Mutating a nanobody against a DinB-like protein

The target is a DinB-like domain-containing protein from Bacillales: MQRKTLNVEALPGFEPEIGRWIWGLEEVRRTILKRLAGIRYEHLNHKAAGRQSIGSLLYHIALIEADWLYVEVLESDWDPKIKACFPWDHRTEDNHLSEVPDQSLDEHLHRMQRVRHELLAHFRGMDLSDWRRPRQLEPYDVTPEWVIYHLIEHESHHRGQIFQLLRELEQA

The starting nanobody, numbered sequentially like the target, is: EVQLVESGGGLVQAGGSLRLFCAASGFTFSKARMAWLRQAPGKRREWVALIRFETNPNYADSVKDRFTISRDNAKNTVSLQMNSLKPEDTAIYFCARRPLDDYVLWGQGTQVTVSS

The two are predicted to dock like this:
């Protein structure tokens, strides 16, 4: 009997330690994309009172990833081509997510892929000394290592919200 | 020791302009994201504008193309130019040092009142 093996394997093209963390980030994304396969347009864009749509959550995930990449990791303003992917730059103060106009799943996935492509490119070129070098920002010092941890945590949190919303919509 | 002091508010006719200022002290200003938020009576505070370093500002849709956020790292100030003001812009305006997640520092705010 062939047993299933659950393992974390460093993605090729990175320093091995970095590649193990990137595996985690990619795995969270993979599970979201798998669950959203075939989602109805109306479900993707459905807005309940007091809650954001699944589409708005996807937009927010990509926006936060871009901001942590450019500001915290690269200590720079956003690349204009990436900024162009975010025409609705609404943020709420109390962790209330930005609401965005209705879009297709493919439009959301393209935005997410554009940001992820840039993130992966910058981390592929990173050595371990830079991976652990603190960026001195206000109000914190933060390492690229911590940023990847945070992005995994952040996307996982919103994955839970997305899955709950989808379950509710499928039960109606 | 961290202080943010807003100024420049007042009463203005609809269609008019105001410029708000925020003086910052007690931290390395050039390393902080800075933002403006506002709160109208009976409403939740809402985000208005964000500036990260010196370029690439972001705006709420309700103020886009009318408001301009800028910063002067030499003077440790962030400002908000508000043009084509509407009664809906009436609110207390707050300057904030904004990390992405949770640590938002508020000053006392400055009142903006737009009469029709």
């Amino acid at each position: 009997m062939q047993r299933k093996t659950l393992n974390v394997e460093a993605l090729p093209g990175f320093e091995p330690e970095i590649g193990r963390w990137i595996w985690g980030l990619e795995e969270v994304r993979r599970t979201i994309l798998k669950r959203l396969a075939g989602i109805r347009y109306e479900h993707l864009n459905h807005k309940a009172a007091g809650r954001q749509s699944i589409g708005s959550l996807l937009y927010h995930i990509a926006l936060i990833e871009a901001d942590w990449l450019y500001v915290e990791v690269l200590e720079s303003d956003w690349d204009p081509k990436i900024k162009a992917c975010f025409p609705w730059d609404h943020r709420t103060e109390d962790n209330h997510l930005s609401e965005v106009p209705d879009q297709s799943l493919d439009e959301h996935l393209h935005r997410m892929q554009r940001v992820r492509h840039e993130l992966l490119a910058h981390f592929r070129g990173m050595d371990l000394s830079d991976w652990r070098r603190p960026r001195q920002l206000e109000p914190y010092d933060v390492t690229p290592e911590w940023v990847i941890y945070h992005l995994i945590e952040h996307e996982s949190h919103h994955r839970g919200q997305i899955f709950q919303l989808l379950r509710e919509l499928e039960q109606a | 020791e961290v202080q943010l002091v807003e100024s420049g508010g007042g009463l203005v006719q609809a269609g008019g302009s105001l410029r708000l200022f925020c003086a910052a002290s007690g931290f390395t200003f050039s390393k902080a994201r800075m933002a403006w938020l506002r709160q109208a009576p009976g409403k939740r505070r809402e985000w208005v504008a964000l500036i990260r370093f010196e370029t690439n500002p972001n705006y709420a849709d309700s103020v886009k193309d009318r408001f301009t956020i800028s910063r002067d790292n030499a003077k440790n100030t962030v400002s908000l130019q508000m043009n084509s003001l509407k009664p809906e812009d009436t609110a207390i305006y707050f300057c904030a040092r904004r990390p992405l997640d949770d640590y938002v520092l508020w000053g006392q705010g400055t009142q903006v009142t737009v009469s029709s």

All structures and effects on binding described here are computed, not measured.

Problem: What does K31V, in the nanobody's CDR1, do to predicted affinity?

Solution: Predicted affinity decreases sharply. In the parent sequence, the best design so far, K31 rests against target L137 and shares a backbone hydrogen bond with target E138. The mutant cannot be placed reliably. Short, branched valine may lack lysine's reach or disturb that backbone pairing.

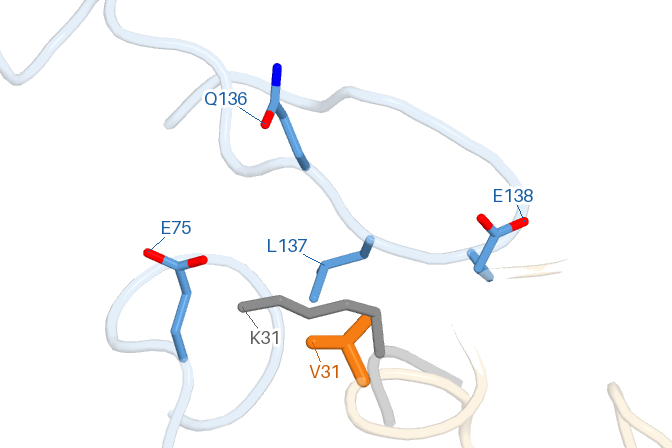
K31V overlaid on the parent's pose near target L137 and E138, with the old side chain gray, the new orange and target residues blue. Each close-up shows one of several predicted models, with close polar atoms joined by dashes; only those that persist from model to model count as bonds in the text.

Problem: How do F53K and N56L in CDR2 fare with D101L in CDR3?

Solution: The mutant is predicted to bind far worse, with no dependable binding arrangement. In the parent, F53 lies against target V71, E75, S76 and D77, N56 touches target D77, and D101 has no steady partner. Losing the aromatic packing is a plausible cause, though the three effects cannot be separated.

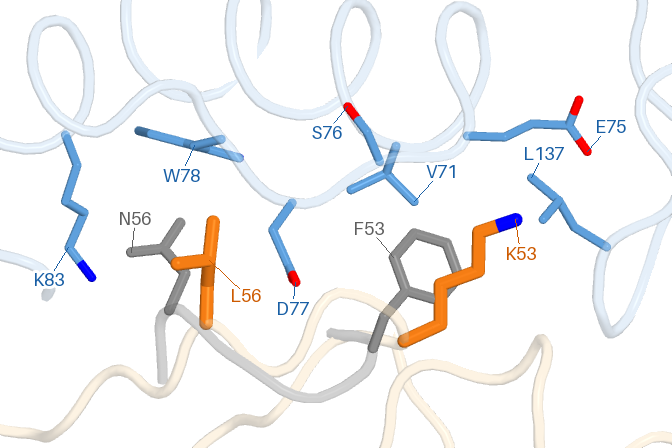
F53K and N56L overlaid on the parent's pose near target V71, D77 and K83.

Problem: What follows from R98Y, P99A and D101E, all in CDR3?

Solution: Predicted binding is improved, and this mutant becomes the parent sequence. Y98 hydrogen-bonds to target H90, whereas arginine only grazes the surface, and A99 keeps proline's contact with target P139. E101 packs against target I64 and hydrogen-bonds to W68, H150 and, through its backbone, R91. Glutamate's extra carbon probably supplies the reach, but the credit belongs to the set.

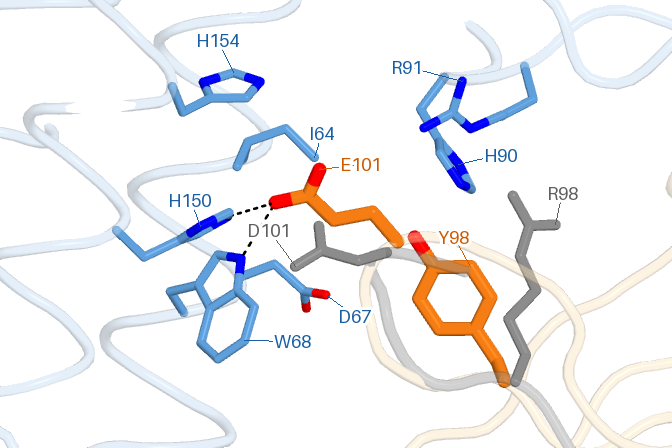
D101E and R98Y near target I64, W68, H90, R91 and H150.

Problem: How does R33K, which preserves a positive charge in CDR1, compare?

Solution: It ranks lower. Lysine keeps arginine's salt bridges to target D67 and E72 and its contact with V71, but loses a hydrogen bond to target Y140. Charge alone seems insufficient, and arginine's broad, flat end may fit this acidic patch better.

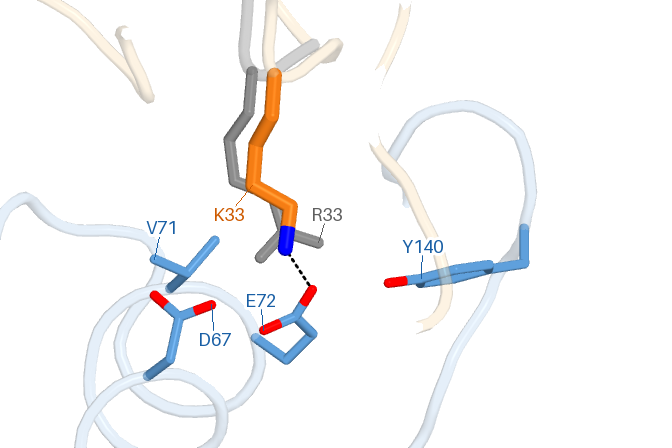
R33K beside target D67, V71, E72 and Y140.

Problem: What happens with R52G and Y59G in CDR2 plus Y103F in CDR3?

Solution: Together they are predicted to destabilize the complex greatly. G52 gives up arginine's salt bridge to target D67 and its packing against V71 and W78, while binder positions 59 and 103 remain peripheral. Binder R33 also loses its bonds to target E72 and Y140. Two new glycines may leave CDR2 too flexible.

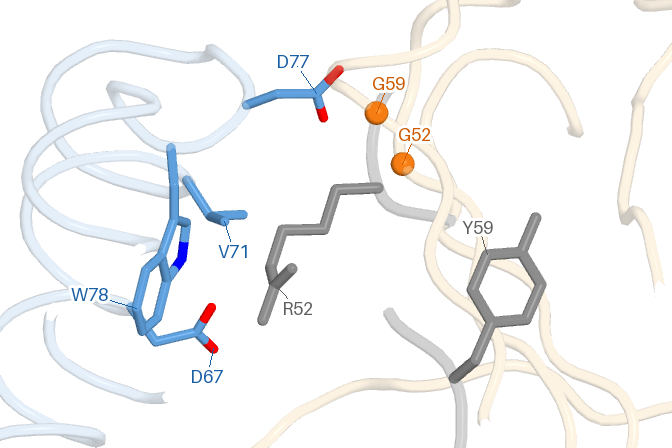
R52G and Y59G near target D67, V71, D77 and W78.

Problem: What is the effect of exchanging one ring for another in CDR2 with F53H?

Solution: Predicted binding is severely reduced, and no convincing complex emerges. Histidine is smaller and more polar than phenylalanine, so it probably covers target V71 and the E75 to D77 loop poorly. This single mutation shows how sensitive the position is.

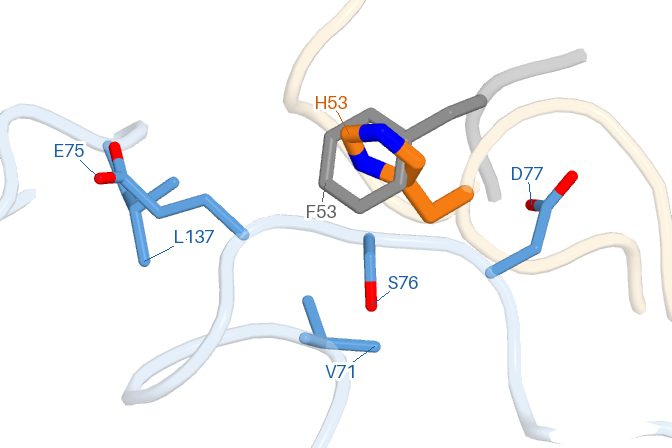
F53H beside target V71, E75, S76 and D77.

Problem: Where does a mutant with R33Y in CDR1 and E54I and N56R in CDR2 rank?

Solution: It ranks far lower, and its placement is uncertain. Tyrosine cannot reproduce R33's salt bridges to target D67 and E72. Also at risk are the parent's hydrogen bonds from E54 to target D77 and from N56 to target W78 and K83. Any of the three mutations could contribute.

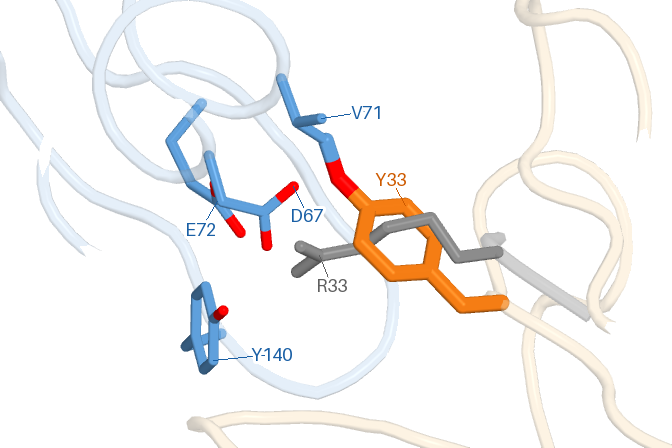
R33Y beside target D67, V71, E72 and Y140.

Problem: What does adding a hydroxyl to CDR1 through F27Y do?

Solution: Predicted affinity decreases. Either ring sits against target E138, but neighboring binder T28 loses its packing and backbone hydrogen bond there, and binder R33 loses its bond to target Y140. The hydroxyl may nudge CDR1 out of position.

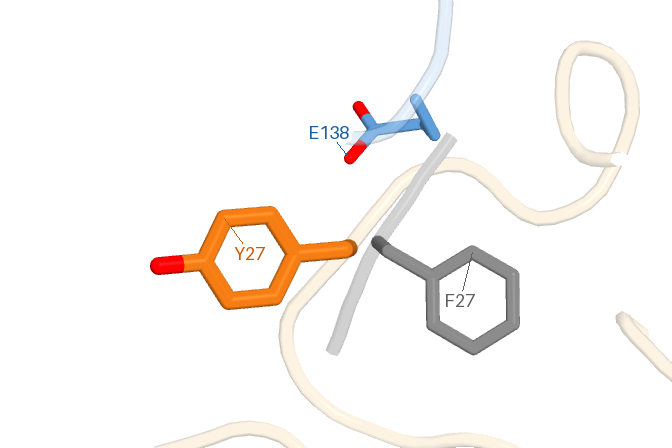
F27Y beside target E138.

Problem: And what about the same change in CDR2, F53Y?

Solution: This mutant is predicted to bind worse. Tyrosine retains phenylalanine's contacts and adds a hydrogen bond to the backbone of target V71, so the contacts do not explain the loss. One possibility is that partly burying a polar group costs more than the bond returns, consistent with F53H.

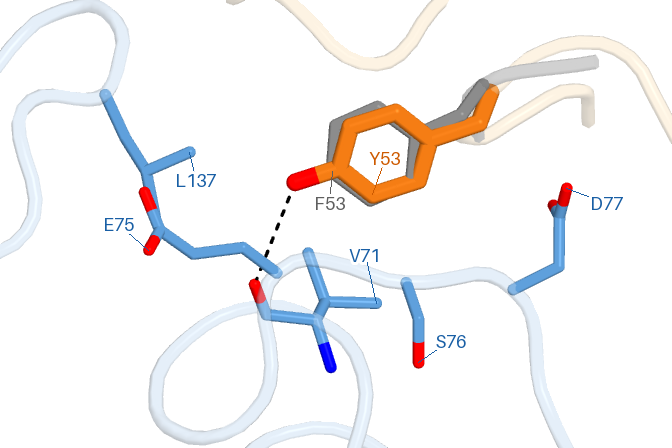
F53Y beside target V71, E75, S76 and D77.

Problem: How does the complex respond to V104D in CDR3?

Solution: The mutation is predicted to stabilize the complex and joins the parent sequence. Valine has no lasting target contact, aspartate only brushes target P139, and binder D102 loses a hydrogen bond to target N95. These contacts leave the gain unexplained.

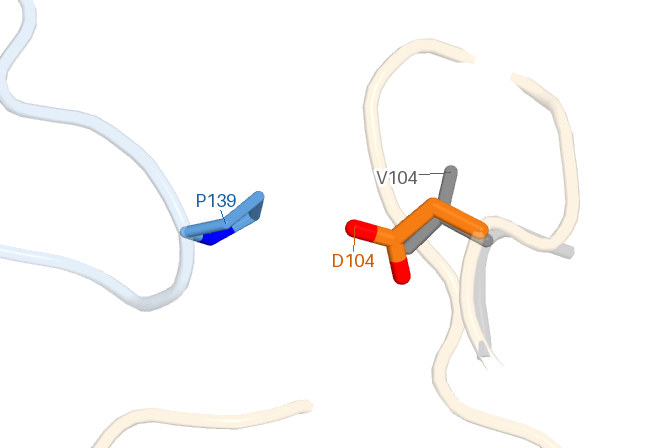
V104D near target P139.

Problem: What comes of combining R33K, N58S and D102E, one in each CDR?

Solution: Predicted binding is reduced. K33 again keeps the salt bridges but misses target Y140. S58 settles against target D89, whereas asparagine only skims target K83, and binder position 102 has no steady partner either way. The earlier R33K result makes that mutation the likeliest cause.

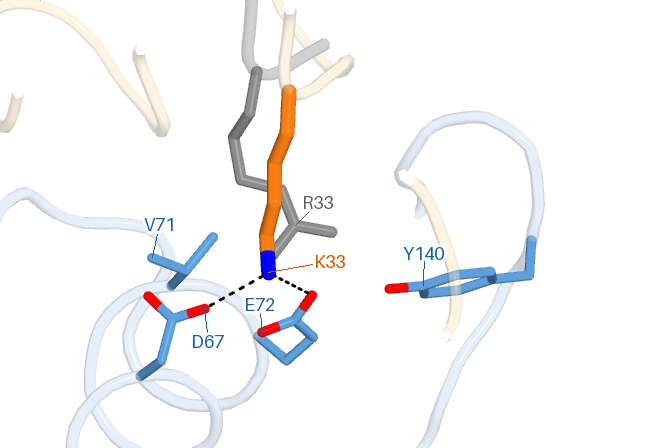
R33K in the triple mutant, near target D67, E72 and Y140.

Problem: Does removing a CDR2 proline with P57A matter?

Solution: Predicted binding is essentially unchanged, and the parent sequence stays. The hydrogen bond to target K83 uses the binder's backbone, which alanine supplies too. Elsewhere, binder K31 gains a salt bridge to target E75 while F53 and T55 lose some contact with target D77, changes that may offset each other.

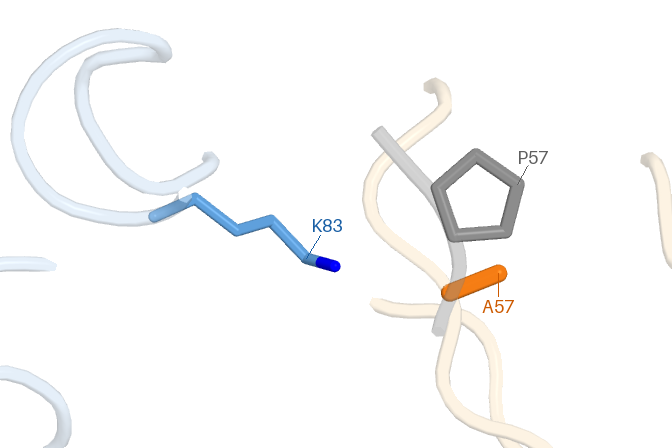
P57A beside target K83.

Problem: How does R33K alone fare now that the parent sequence carries V104D?

Solution: Predicted affinity again decreases. Contacts with target D67, E72 and V71 survive, and the bond to Y140 disappears. The preference for arginine therefore holds in both parents.

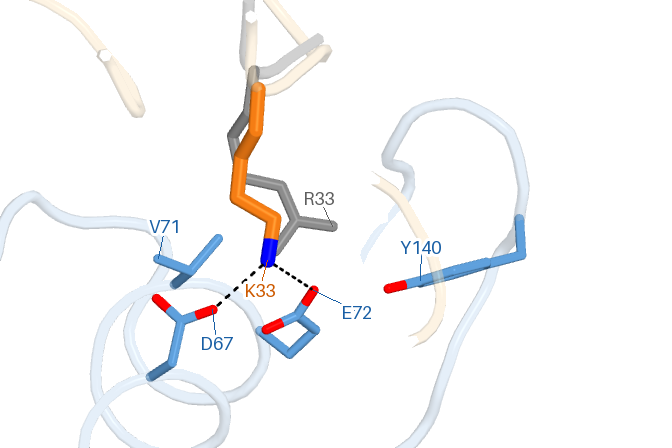
R33K near target D67, V71, E72 and Y140.

Problem: What happens when L100N makes a hydrophobic CDR3 position polar?

Solution: The mutant ranks about level with the parent sequence and is not kept. Leucine touches target W68 and Y140, asparagine only W68. Binder E101 loses its hydrogen bonds to target W68 and H150, while binder D104 gains packing against target P139. Neither the leucine nor those bonds appear indispensable.

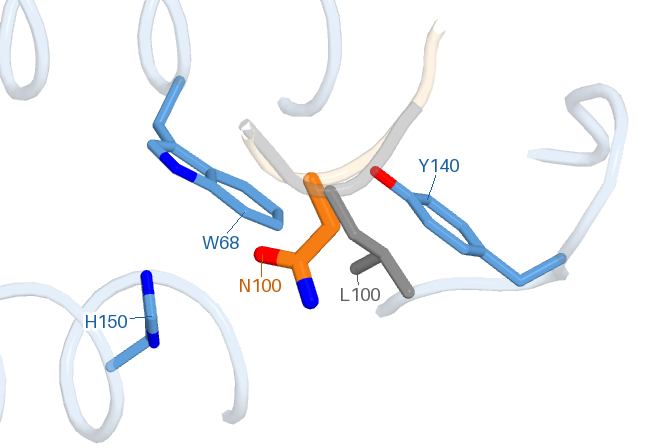
L100N near target W68, Y140 and H150.

Problem: What results from T28H in CDR1 with N56Y and N58Y in CDR2?

Solution: Predicted affinity decreases steeply. H28 loses threonine's side-chain hydrogen bond to target E138. Y56 trades hydrogen bonds to target W78 and K83 for broader packing, and Y58 also leans on K83. Binder R52 loses its packing against target V71 and W78. The bulky rings may crowd the interface, though none is tested alone.

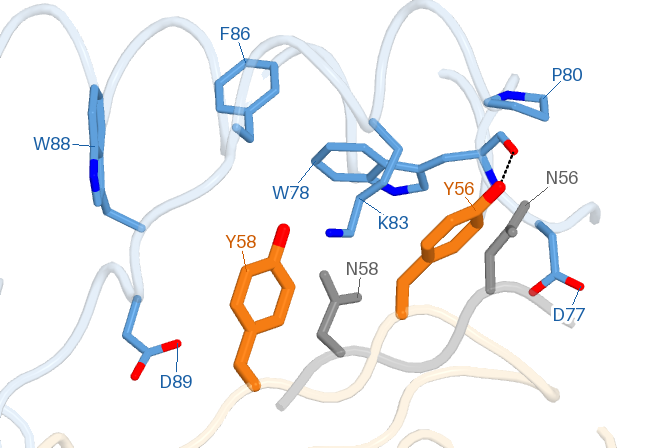
N56Y and N58Y near target D77, W78, P80 and K83.

Problem: How does the CDR2 pair R52N and N58S compare with the parent sequence?

Solution: It is predicted to bind better, and both mutations are kept. N52 makes only glancing contact, giving up arginine's salt bridge to target D67 but also its closeness to positively charged target R91. S58 gains a hydrogen bond to target K83. Relieved repulsion and the new bond may both help. Binder R33 loses its bond to target Y140 here too, so that bond alone probably does not explain the R33K results.

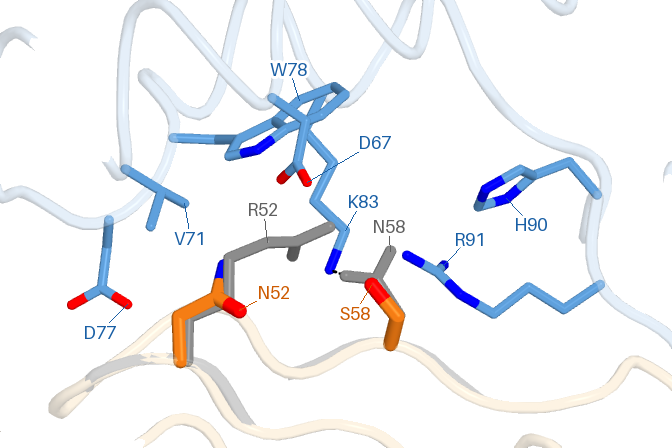
R52N and N58S near target D67, K83 and R91.

The best design carries R52N, N58S, R98Y, P99A, D101E and V104D. It ranks far higher than the start and has a confidently modelled interface: EVQLVESGGGLVQAGGSLRLFCAASGFTFSKARMAWLRQAPGKRREWVALINFETNPSYADSVKDRFTISRDNAKNTVSLQMNSLKPEDTAIYFCARYALEDYDLWGQGTQVTVSS

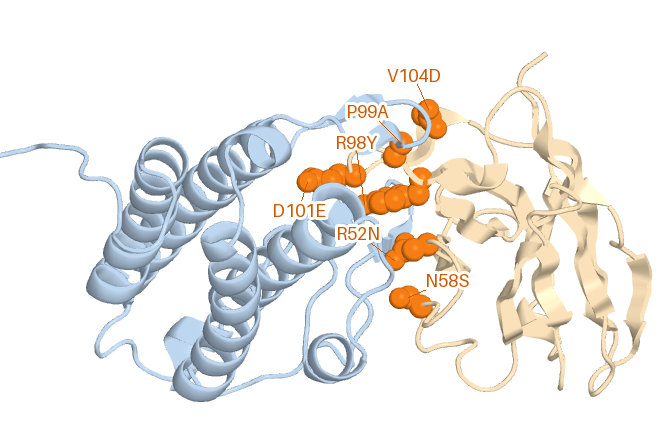
The final complex, with the target pale blue, the binder pale orange and side chains that differ from the start as orange spheres.

The predictions favor a binder with arginine at 33, pairing with target D67, and phenylalanine at 53, covering target V71 and the adjoining loop. Even close substitutes rank lower at both. Around target L137 and E138, they favor keeping the binder's F27 and K31, with T28 and R97 adding contacts.

In CDR2, the favored combination has small polar residues at 52, 56 and 58, the latter two hydrogen-bonding to target K83. In CDR3, it has tyrosine at 98 against target R91, alanine at 99 against P139 and Y140, and glutamate at 101 reaching W68 and H150. These preferences come from grouped mutations, whereas aspartate at 104 is favored on its own. Binder positions 57 and 100 tolerate the replacements tried.

The predictions argue against polar groups at binder position 53, valine at 31, tyrosine at 27 and any tested replacement of R33. Less certainly, they also disfavor paired glycines in CDR2 and larger side chains at 56.